# Side-chain preferences at a nanobody interface with PqqD

A lone tryptophan, set in a helix beside a largely nonpolar strand, was the only aromatic residue in the site examined on coenzyme PQQ synthesis protein D (PqqD) from Bacteroidota. All structures and binding effects described here were predicted by computation, not measured at the bench.

Target sequence: MKIREEFKVREMAGEHVIVMPGRGGAADMTRIVSLNPSSMYLWEKLRGREFTAADAALLLTERYEVDADTARKDAGRWIASLAECGIVEE

Starting nanobody: EVQLVESGGGLVKPGGSLRLSCAASGFTFSDYIMAWFRQAPGKEREFVSAILRSGGTLYVDSVKGRFTISRDNAKNSLYLQMNSLRAEDTAVYYCAAQKNQIGFGPPKEYWGQGTLVTVSS

Computed backbone of the complex, before any changes:
Amino acid sequence: MKIREEFKVREMAGEHVIVMPGRGGAADMTRIVSLNPSSMYLWEKLRGREFTAADAALLLTERYEVDADTARKDAGRWIASLAECGIVEE
Amino acid sequence: EVQLVESGGGLVKPGGSLRLSCAASGFTFSDYIMAWFRQAPGKEREFVSAILRSGGTLYVDSVKGRFTISRDNAKNSLYLQMNSLRAEDTAVYYCAAQKNQIGFGPPKEYWGQGTLVTVSS
């Protein structure tokens, strides 16, 4: 999977956000998505390349004191959130 | 239980000013990104401005330099100062609150009922 090139993270007063294009109707309500520090770490490491859930989990274990099982679950949740927002292509 | 109540709309001549307010209740105001949207008759609702939890601001290009968004977390209130108003600013203005963070479940959003702004000679 790969992060779609049209999505950019903006840093504003220490907060990191993606401003998503409107989809019309009710979908316009989800235009601003925030990323916490671990999400930004994964984004910076994985943008512009093909990656798997295992790649994201390994990156988490390299930066944080987490066991492999916890990292795998967290990476899966992160990817699911990106997919729900339409930010990743498979 | 959640309420967003807009006020301050009205009729104003081109070049005039209005200040919109949004009173919020029923949620932790400081945890939410606050925004203004507007909908002109026969058009889709469009983004106007947002203010982040940290105080950072975003504006659509057509209102930059004319509109100023602000928030007062102690009063659970959102504001929009609208200066140099034009006929194309005529719309119903909606207050919105959203919480949408990657990895933290489905997004949450709340909307007010809107306040009408009419800019006419």
């Amino acid at each position: 999977m790969k992060i779609r090139e049209e999505f950019k993270v903006r840093e504003m007063a220490g907060e990191h956000v993606i401003v998503m294009p409107g989809r019309g109707g009710a979908a316009d309500m989800t235009r601003i998505v925030s990323l916490n520090p671990s999400s930004m770490y994964l984004w910076e490491k994985l943008r512009g390349r093909e990656f798997t859930a295992a790649d994201a989990a390994l990156l988490l274990t390299e930066r944080y004191e987490v066991d492999a099982d916890t990292a795998r679950k967290d990476a899966g949740r992160w990817i699911a959130s990106l997919a729900e927002c339409g930010i990743v292509e498979e | 239980e959640v309420q967003l109540v807009e006020s301050g709309g009205g009729l104003v001549k081109p070049g005039g000013s209005l200040r919109l307010s949004c009173a919020a209740s029923g949620f932790t105001f400081s945890d939410y990104i606050m925004a203004w949207f507007r909908q002109a008759p026969g058009k889709e609702r469009e983004f106007v401005s947002a203010i982040l939890r940290s105080g950072g601001t975003l504006y659509v290009d057509s209102v930059k330099g004319r509109f100023t968004i602000s928030r007062d977390n102690a009063k659970n209130s959102l504001y929009l100062q609208m200066n140099s108003l034009r006929a194309e600013d005529t719309a119903v203005y909606y207050c919105a609150a959203q919480k949408n963070q990657i990895g933290f479940g489905p997004p949450k959003e709340y909307w007010g009922q809107g306040t009408l702004v009419t800019v006419s000679s």

Numbering runs sequentially along each chain rather than following an antibody scheme. Each mutant was made from, and compared with, the incumbent, meaning the best design up to that point. All changes were in the binder.

## The base of CDR3 and the CDR2 loop

E109→D shortened a CDR3 glutamate that rested against target M29. The mutant scored below the starting design and was discarded. No reliable complex was obtained, so the cause was uncertain, although the unchanged charge suggested an effect of reach or loop shape.

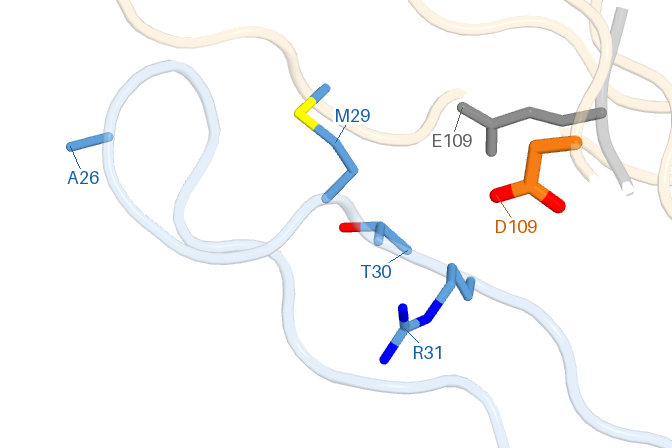
E109→D is shown with the old side chain in gray, the new one in orange and target A26, M29, T30 and R31 in blue. The close-ups each come from a single predicted structure, whose polar contacts are dashed; some don't hold up in repeat predictions, and the text doesn't count them.

R53→Y + P107→T replaced a CDR2 arginine, which held target E15 through a salt bridge and a backbone hydrogen bond, and a CDR3 proline lying against target T30. The pair was predicted to diminish binding, and the mutant could not be placed with confidence. Either the lost charge pairing or a looser CDR3 could have been responsible.

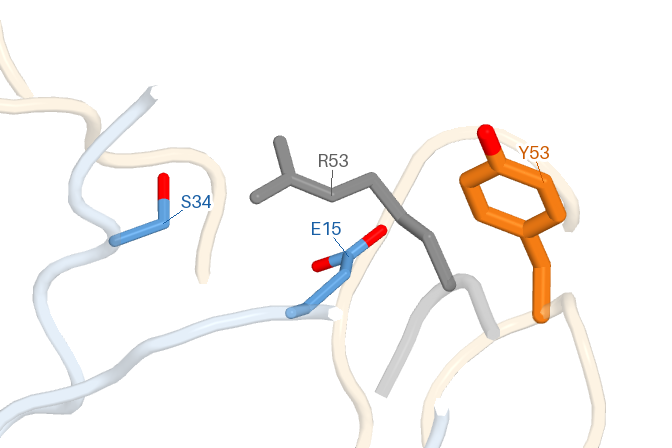
R53→Y is shown with target E15 and S34.

L52→Q + G103→P altered a CDR2 leucine nestled among target M12, E15 and V17, and a CDR3 glycine whose backbone hydrogen-bonded to target S81. This mutant scored below the incumbent and gave no dependable structure. Glutamine may have suited the partly nonpolar patch poorly, or proline may have strained the loop.

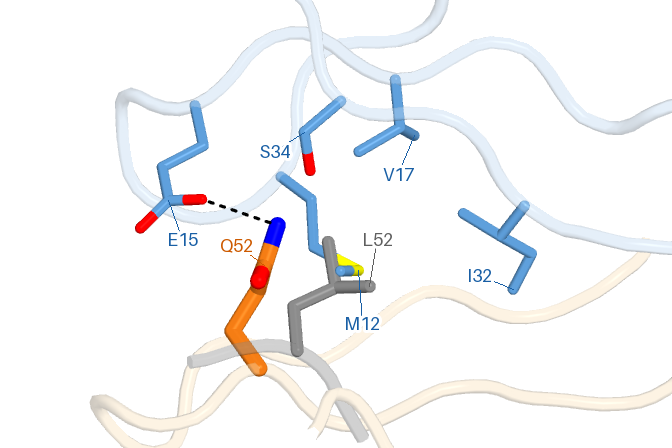
L52→Q is shown with target M12, E15, V17, I32 and S34.

A50→Y enlarged a CDR2 alanine that only grazed target I32. Predicted binding was about the same, and the starting design remained the incumbent. The tyrosine contacted target T30 and I32 and hydrogen-bonded to the T30 backbone, but binder Q98 lost its packing against I32, perhaps offsetting the gain.

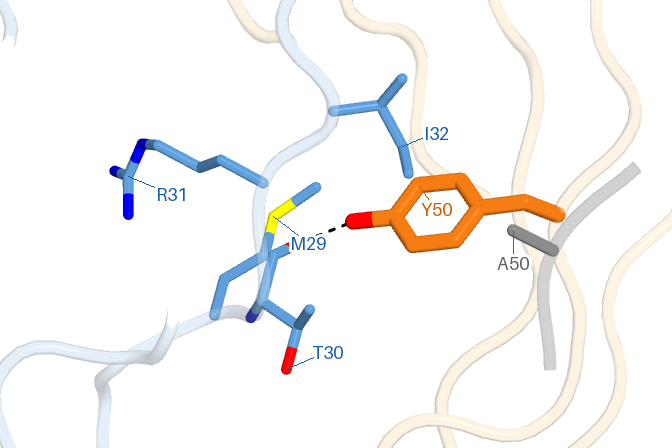
A50→Y is shown with target M29, T30, R31 and I32.

S54→R replaced a CDR2 serine that touched target A13 and E15 and hydrogen-bonded to E15 and the M12 backbone. The change was predicted to boost binding and was carried forward. Arginine kept the backbone hydrogen bond and packing with E15 and bonded to the backbone of target G14. A positive charge near the glutamate plausibly helped, although no new salt bridge was modelled.

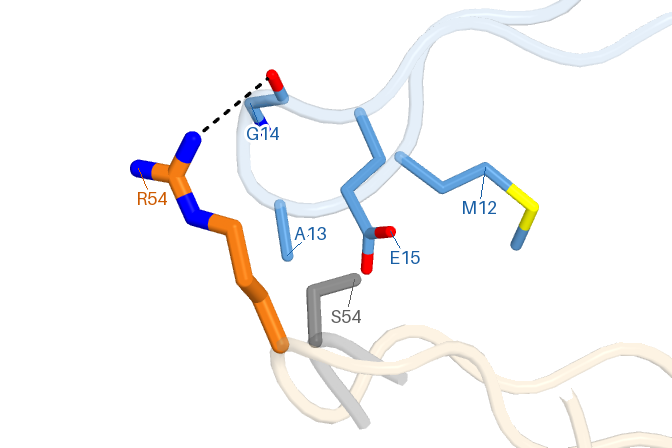
S54→R is shown with target M12, A13, G14 and E15.

## The CDR3 tip and the CDR2 contact patch

L52→K + I102→G changed two aliphatic residues. L52 lay against target M12, E15, V17 and I32, while I102 in CDR3 sat among target V33, W78, S81 and L82 and paired its backbone with that of S34. The mutant scored far below the incumbent, with no trustworthy placement. Burying a charge and emptying a hydrophobic pocket were both plausible costs, which this pair could not separate.

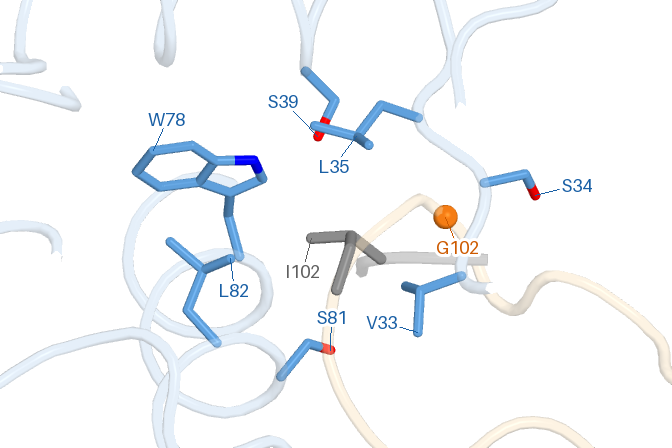
I102→G is shown laid onto the earlier design's pose, with target V33, S34, L35, S39, W78, S81 and L82.

R54→G + E109→D removed the arginine contacting target G14 and E15 and shortened a glutamate that now only brushed target R31. Together they were predicted to diminish binding sharply. G54 kept only its backbone bond to E15, whereas D109 formed a salt bridge with R31. Losing the arginine probably mattered, but the aspartate had also been unfavorable alone.

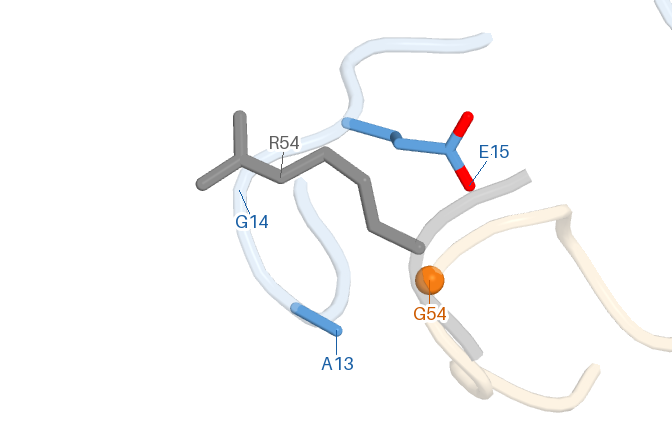
R54→G is shown with target A13, G14 and E15.

I102→P substituted the isoleucine that filled the pocket beside target W78 and bonded to the S34 backbone. The mutant scored about level with the incumbent and was not retained. Proline gave up that bond and the W78 and S81 contacts but lay against target V33, L35 and L82, while binder Q98 regained its packing on target I32. Nonpolar contact and a stiffer loop may have compensated.

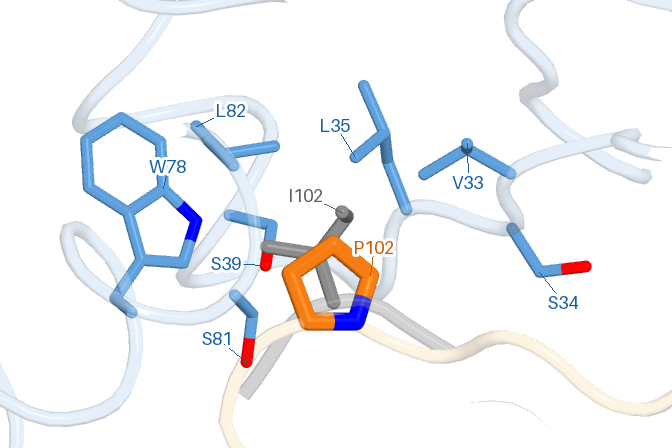
I102→P is shown with target V33, S34, L35, S39, W78, S81 and L82.

F104→Q exchanged a CDR3 phenylalanine that made only glancing contact with target N36 and S81. Scoring above the incumbent, this mutant took its place. Glutamine merely brushed N36, so the contacts did not explain the gain; a polar residue may simply have suited a position with so little to pack against.

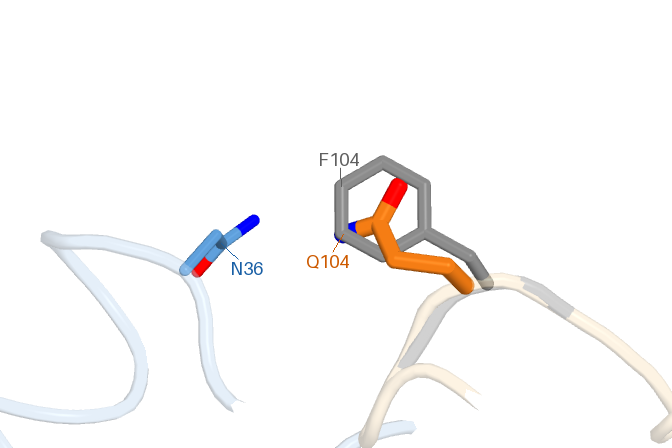
F104→Q is shown with target N36.

## CDR2 and its flanks

A50→L placed a branched side chain where alanine skimmed target I32. Predicted binding was essentially unchanged, so alanine stayed. Leucine packed against I32, but binder L58 traded that residue for target V19, among other shifts. As with tyrosine, extra bulk seemed to redistribute contacts without net benefit.

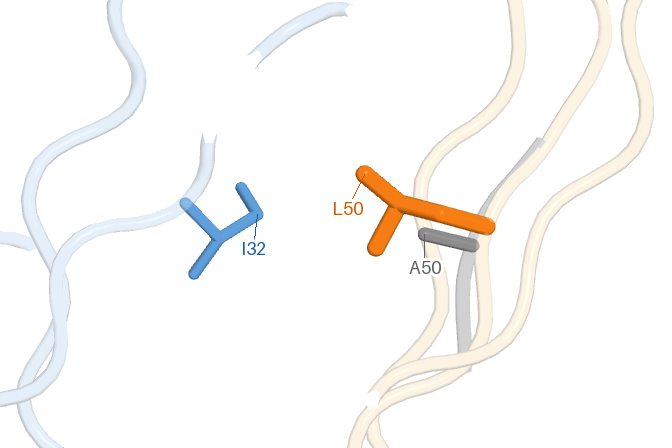
A50→L is shown with target I32.

G56→R added a long, charged side chain to a CDR2 glycine at the fringe of target M12 and A13. The mutant scored far below the incumbent, and its binding geometry was unresolved. The turn may have needed glycine's backbone freedom or lacked room for arginine.

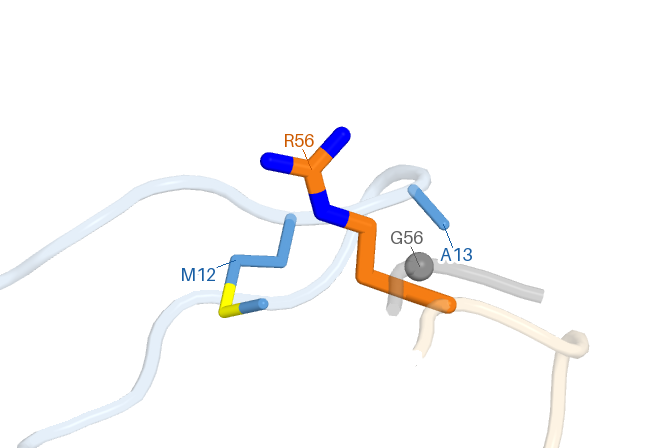
G56→R is shown with target M12 and A13.

L52→R + R54→S replaced the leucine on target M12, E15, V17 and I32 and returned the arginine beside E15 to serine. This combination was predicted to diminish binding greatly and yielded no credible complex. Serine had already scored below arginine at position 54, and a charge at position 52 probably added to the cost.

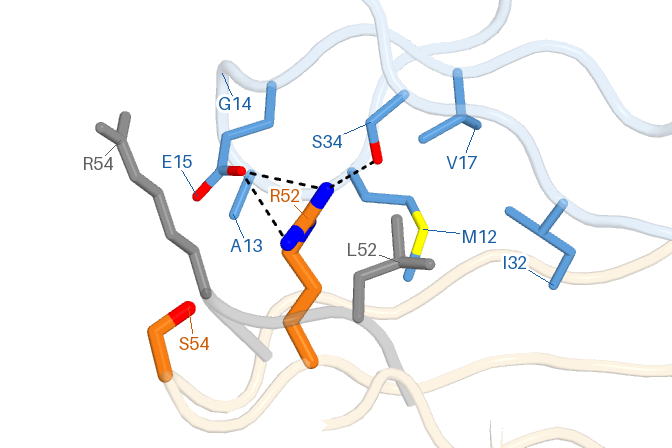
L52→R + R54→S is shown with target M12, A13, G14, E15, V17, I32 and S34.

## Around the target's R31–L35 strand

N100→V + Q101→D altered adjacent CDR3 residues. N100 touched target V33 and paired with the S34 backbone, while Q101 lay against S34. The pair was predicted to boost binding, and both changes were kept. Valine preserved the asparagine's contacts and also reached target R31, aspartate scarcely met S34, and binder P107 gained contact with target E84. Valine's preference for extended backbones may have supported the strand pairing, but neither change was tested alone.

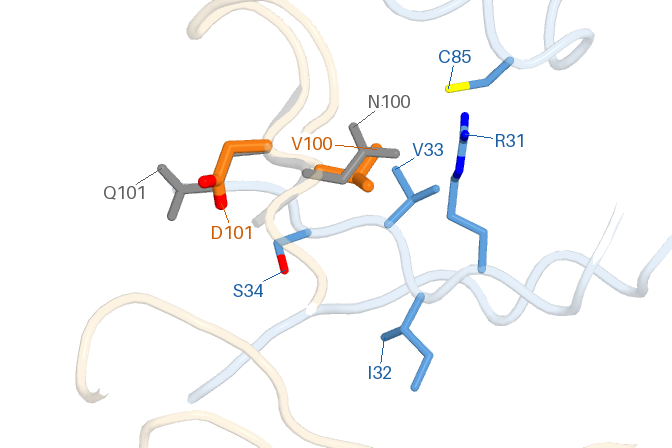
N100→V + Q101→D is shown with target R31, I32, V33, S34 and C85.

G103→S gave a small side chain to the glycine whose backbone bonded to target S81. The result scored far below the incumbent. Serine hydrogen-bonded to target N36 instead, and binder I102 took over the S81 bond while leaving target W78. Because I102→P had lost W78 without penalty, a broader distortion of the loop seemed the likelier cause, consistent with the earlier mutant carrying G103→P.

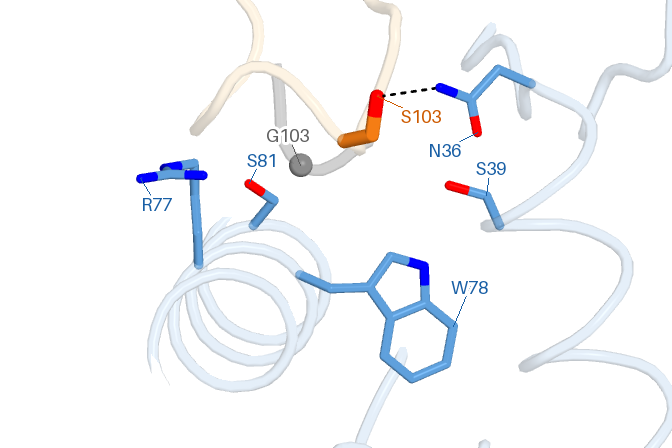
G103→S is shown with target N36, S39, R77, W78 and S81.

L58→I + Q98→R changed a CDR2 leucine touching target M12 and I32 and a CDR3 glutamine bonded to the backbones of target T30 and I32. The changes were predicted to diminish binding markedly. Isoleucine kept only M12, arginine lost the T30 bond and sat close to target R31, and binder W111 left target M29. Repulsion between the two arginines was a likely contributor, though its share was not isolated.

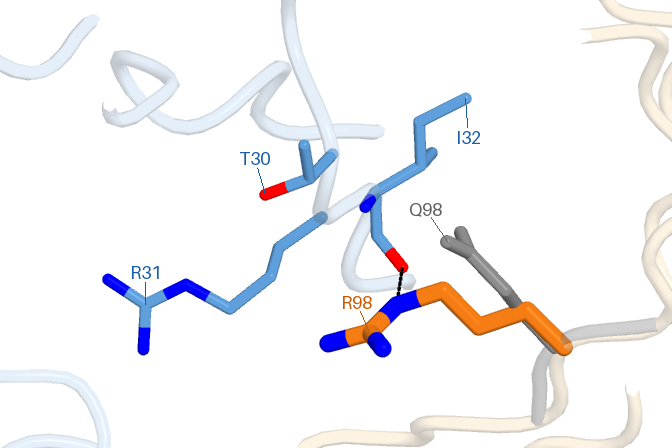
Q98→R is shown with target T30, R31 and I32.

L52→K, this time alone, replaced the leucine contacting target M12, E15 and V17. The mutant scored far below the incumbent and could not be positioned reliably. Lysine was thus sufficient for a large predicted loss despite the nearby glutamate, suggesting that this position needed nonpolar packing more than an opposite charge.

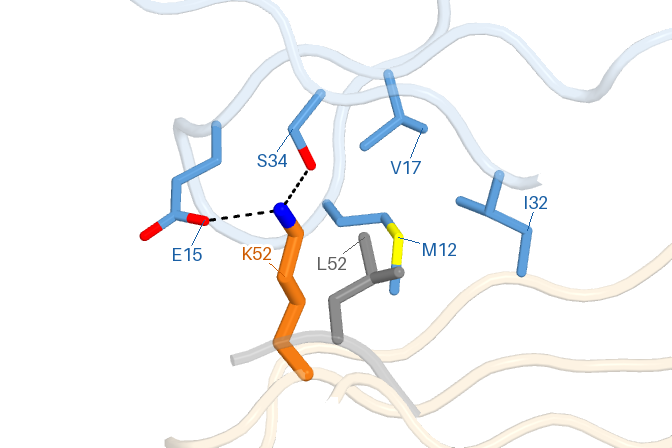
L52→K is shown with target M12, E15, V17, I32 and S34.

I33→V + T57→I trimmed a CDR1 isoleucine resting on target I32 and replaced a CDR2 threonine in faint contact with target M12. The mutant scored above the incumbent and succeeded it. Both new residues made much the same contacts as their predecessors, leaving the gain unexplained and attributable only to the pair.

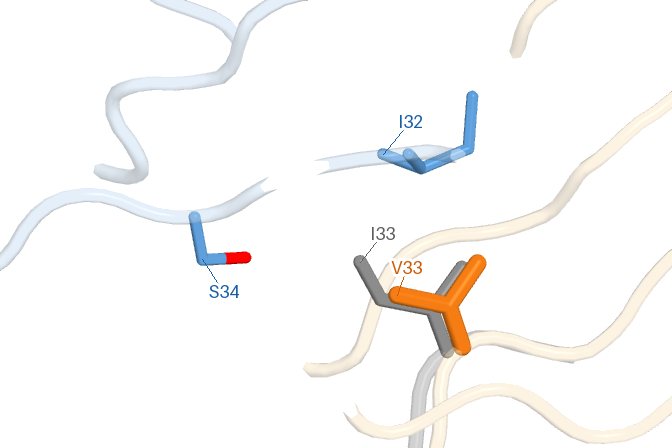
I33→V is shown with target I32 and S34.

## The assembled interface

The best design overall carried I33→V + S54→R + T57→I + N100→V + Q101→D + F104→Q. It scored far above the starting nanobody, and its interface was modelled with confidence.

Final sequence: EVQLVESGGGLVKPGGSLRLSCAASGFTFSDYVMAWFRQAPGKEREFVSAILRRGGILYVDSVKGRFTISRDNAKNSLYLQMNSLRAEDTAVYYCAAQKVDIGQGPPKEYWGQGTLVTVSS

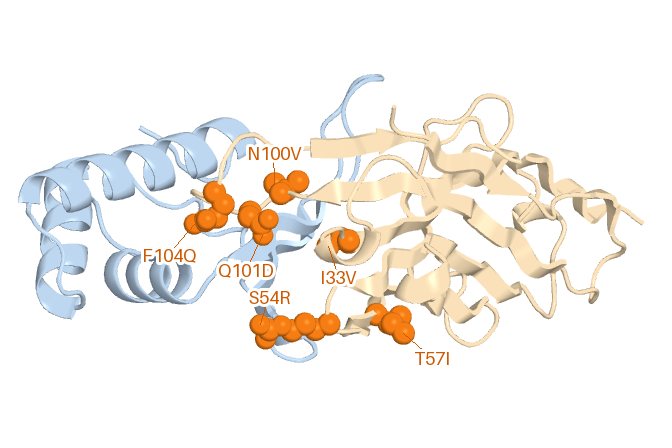
The final complex is shown with the target in pale blue, the binder in pale orange and the side chains that differ from the start as orange spheres.

The predictions favored a binder that engaged PqqD through both CDR2 and CDR3. In CDR2, this meant leucine at 52 against target M12 and V17, arginines at 53 and 54 beside target E15, and glycine at 56. In CDR3, it meant neutral Q98 bonding to the target backbone, V100 pairing with target S34, a nonpolar residue at 102 against target V33 and L82, glycine at 103, and glutamine rather than phenylalanine at 104. Binder V33 covered target I32, while framework residues F37, R45, F47 and W111 surrounded target M29 and T30.

Extra bulk at binder position 50 brought no predicted benefit. The predictions argued against polar or charged residues at 52, replacement of the glycines at 56 and 103, aspartate at 109 and, less certainly, a positive charge at 98 facing target R31.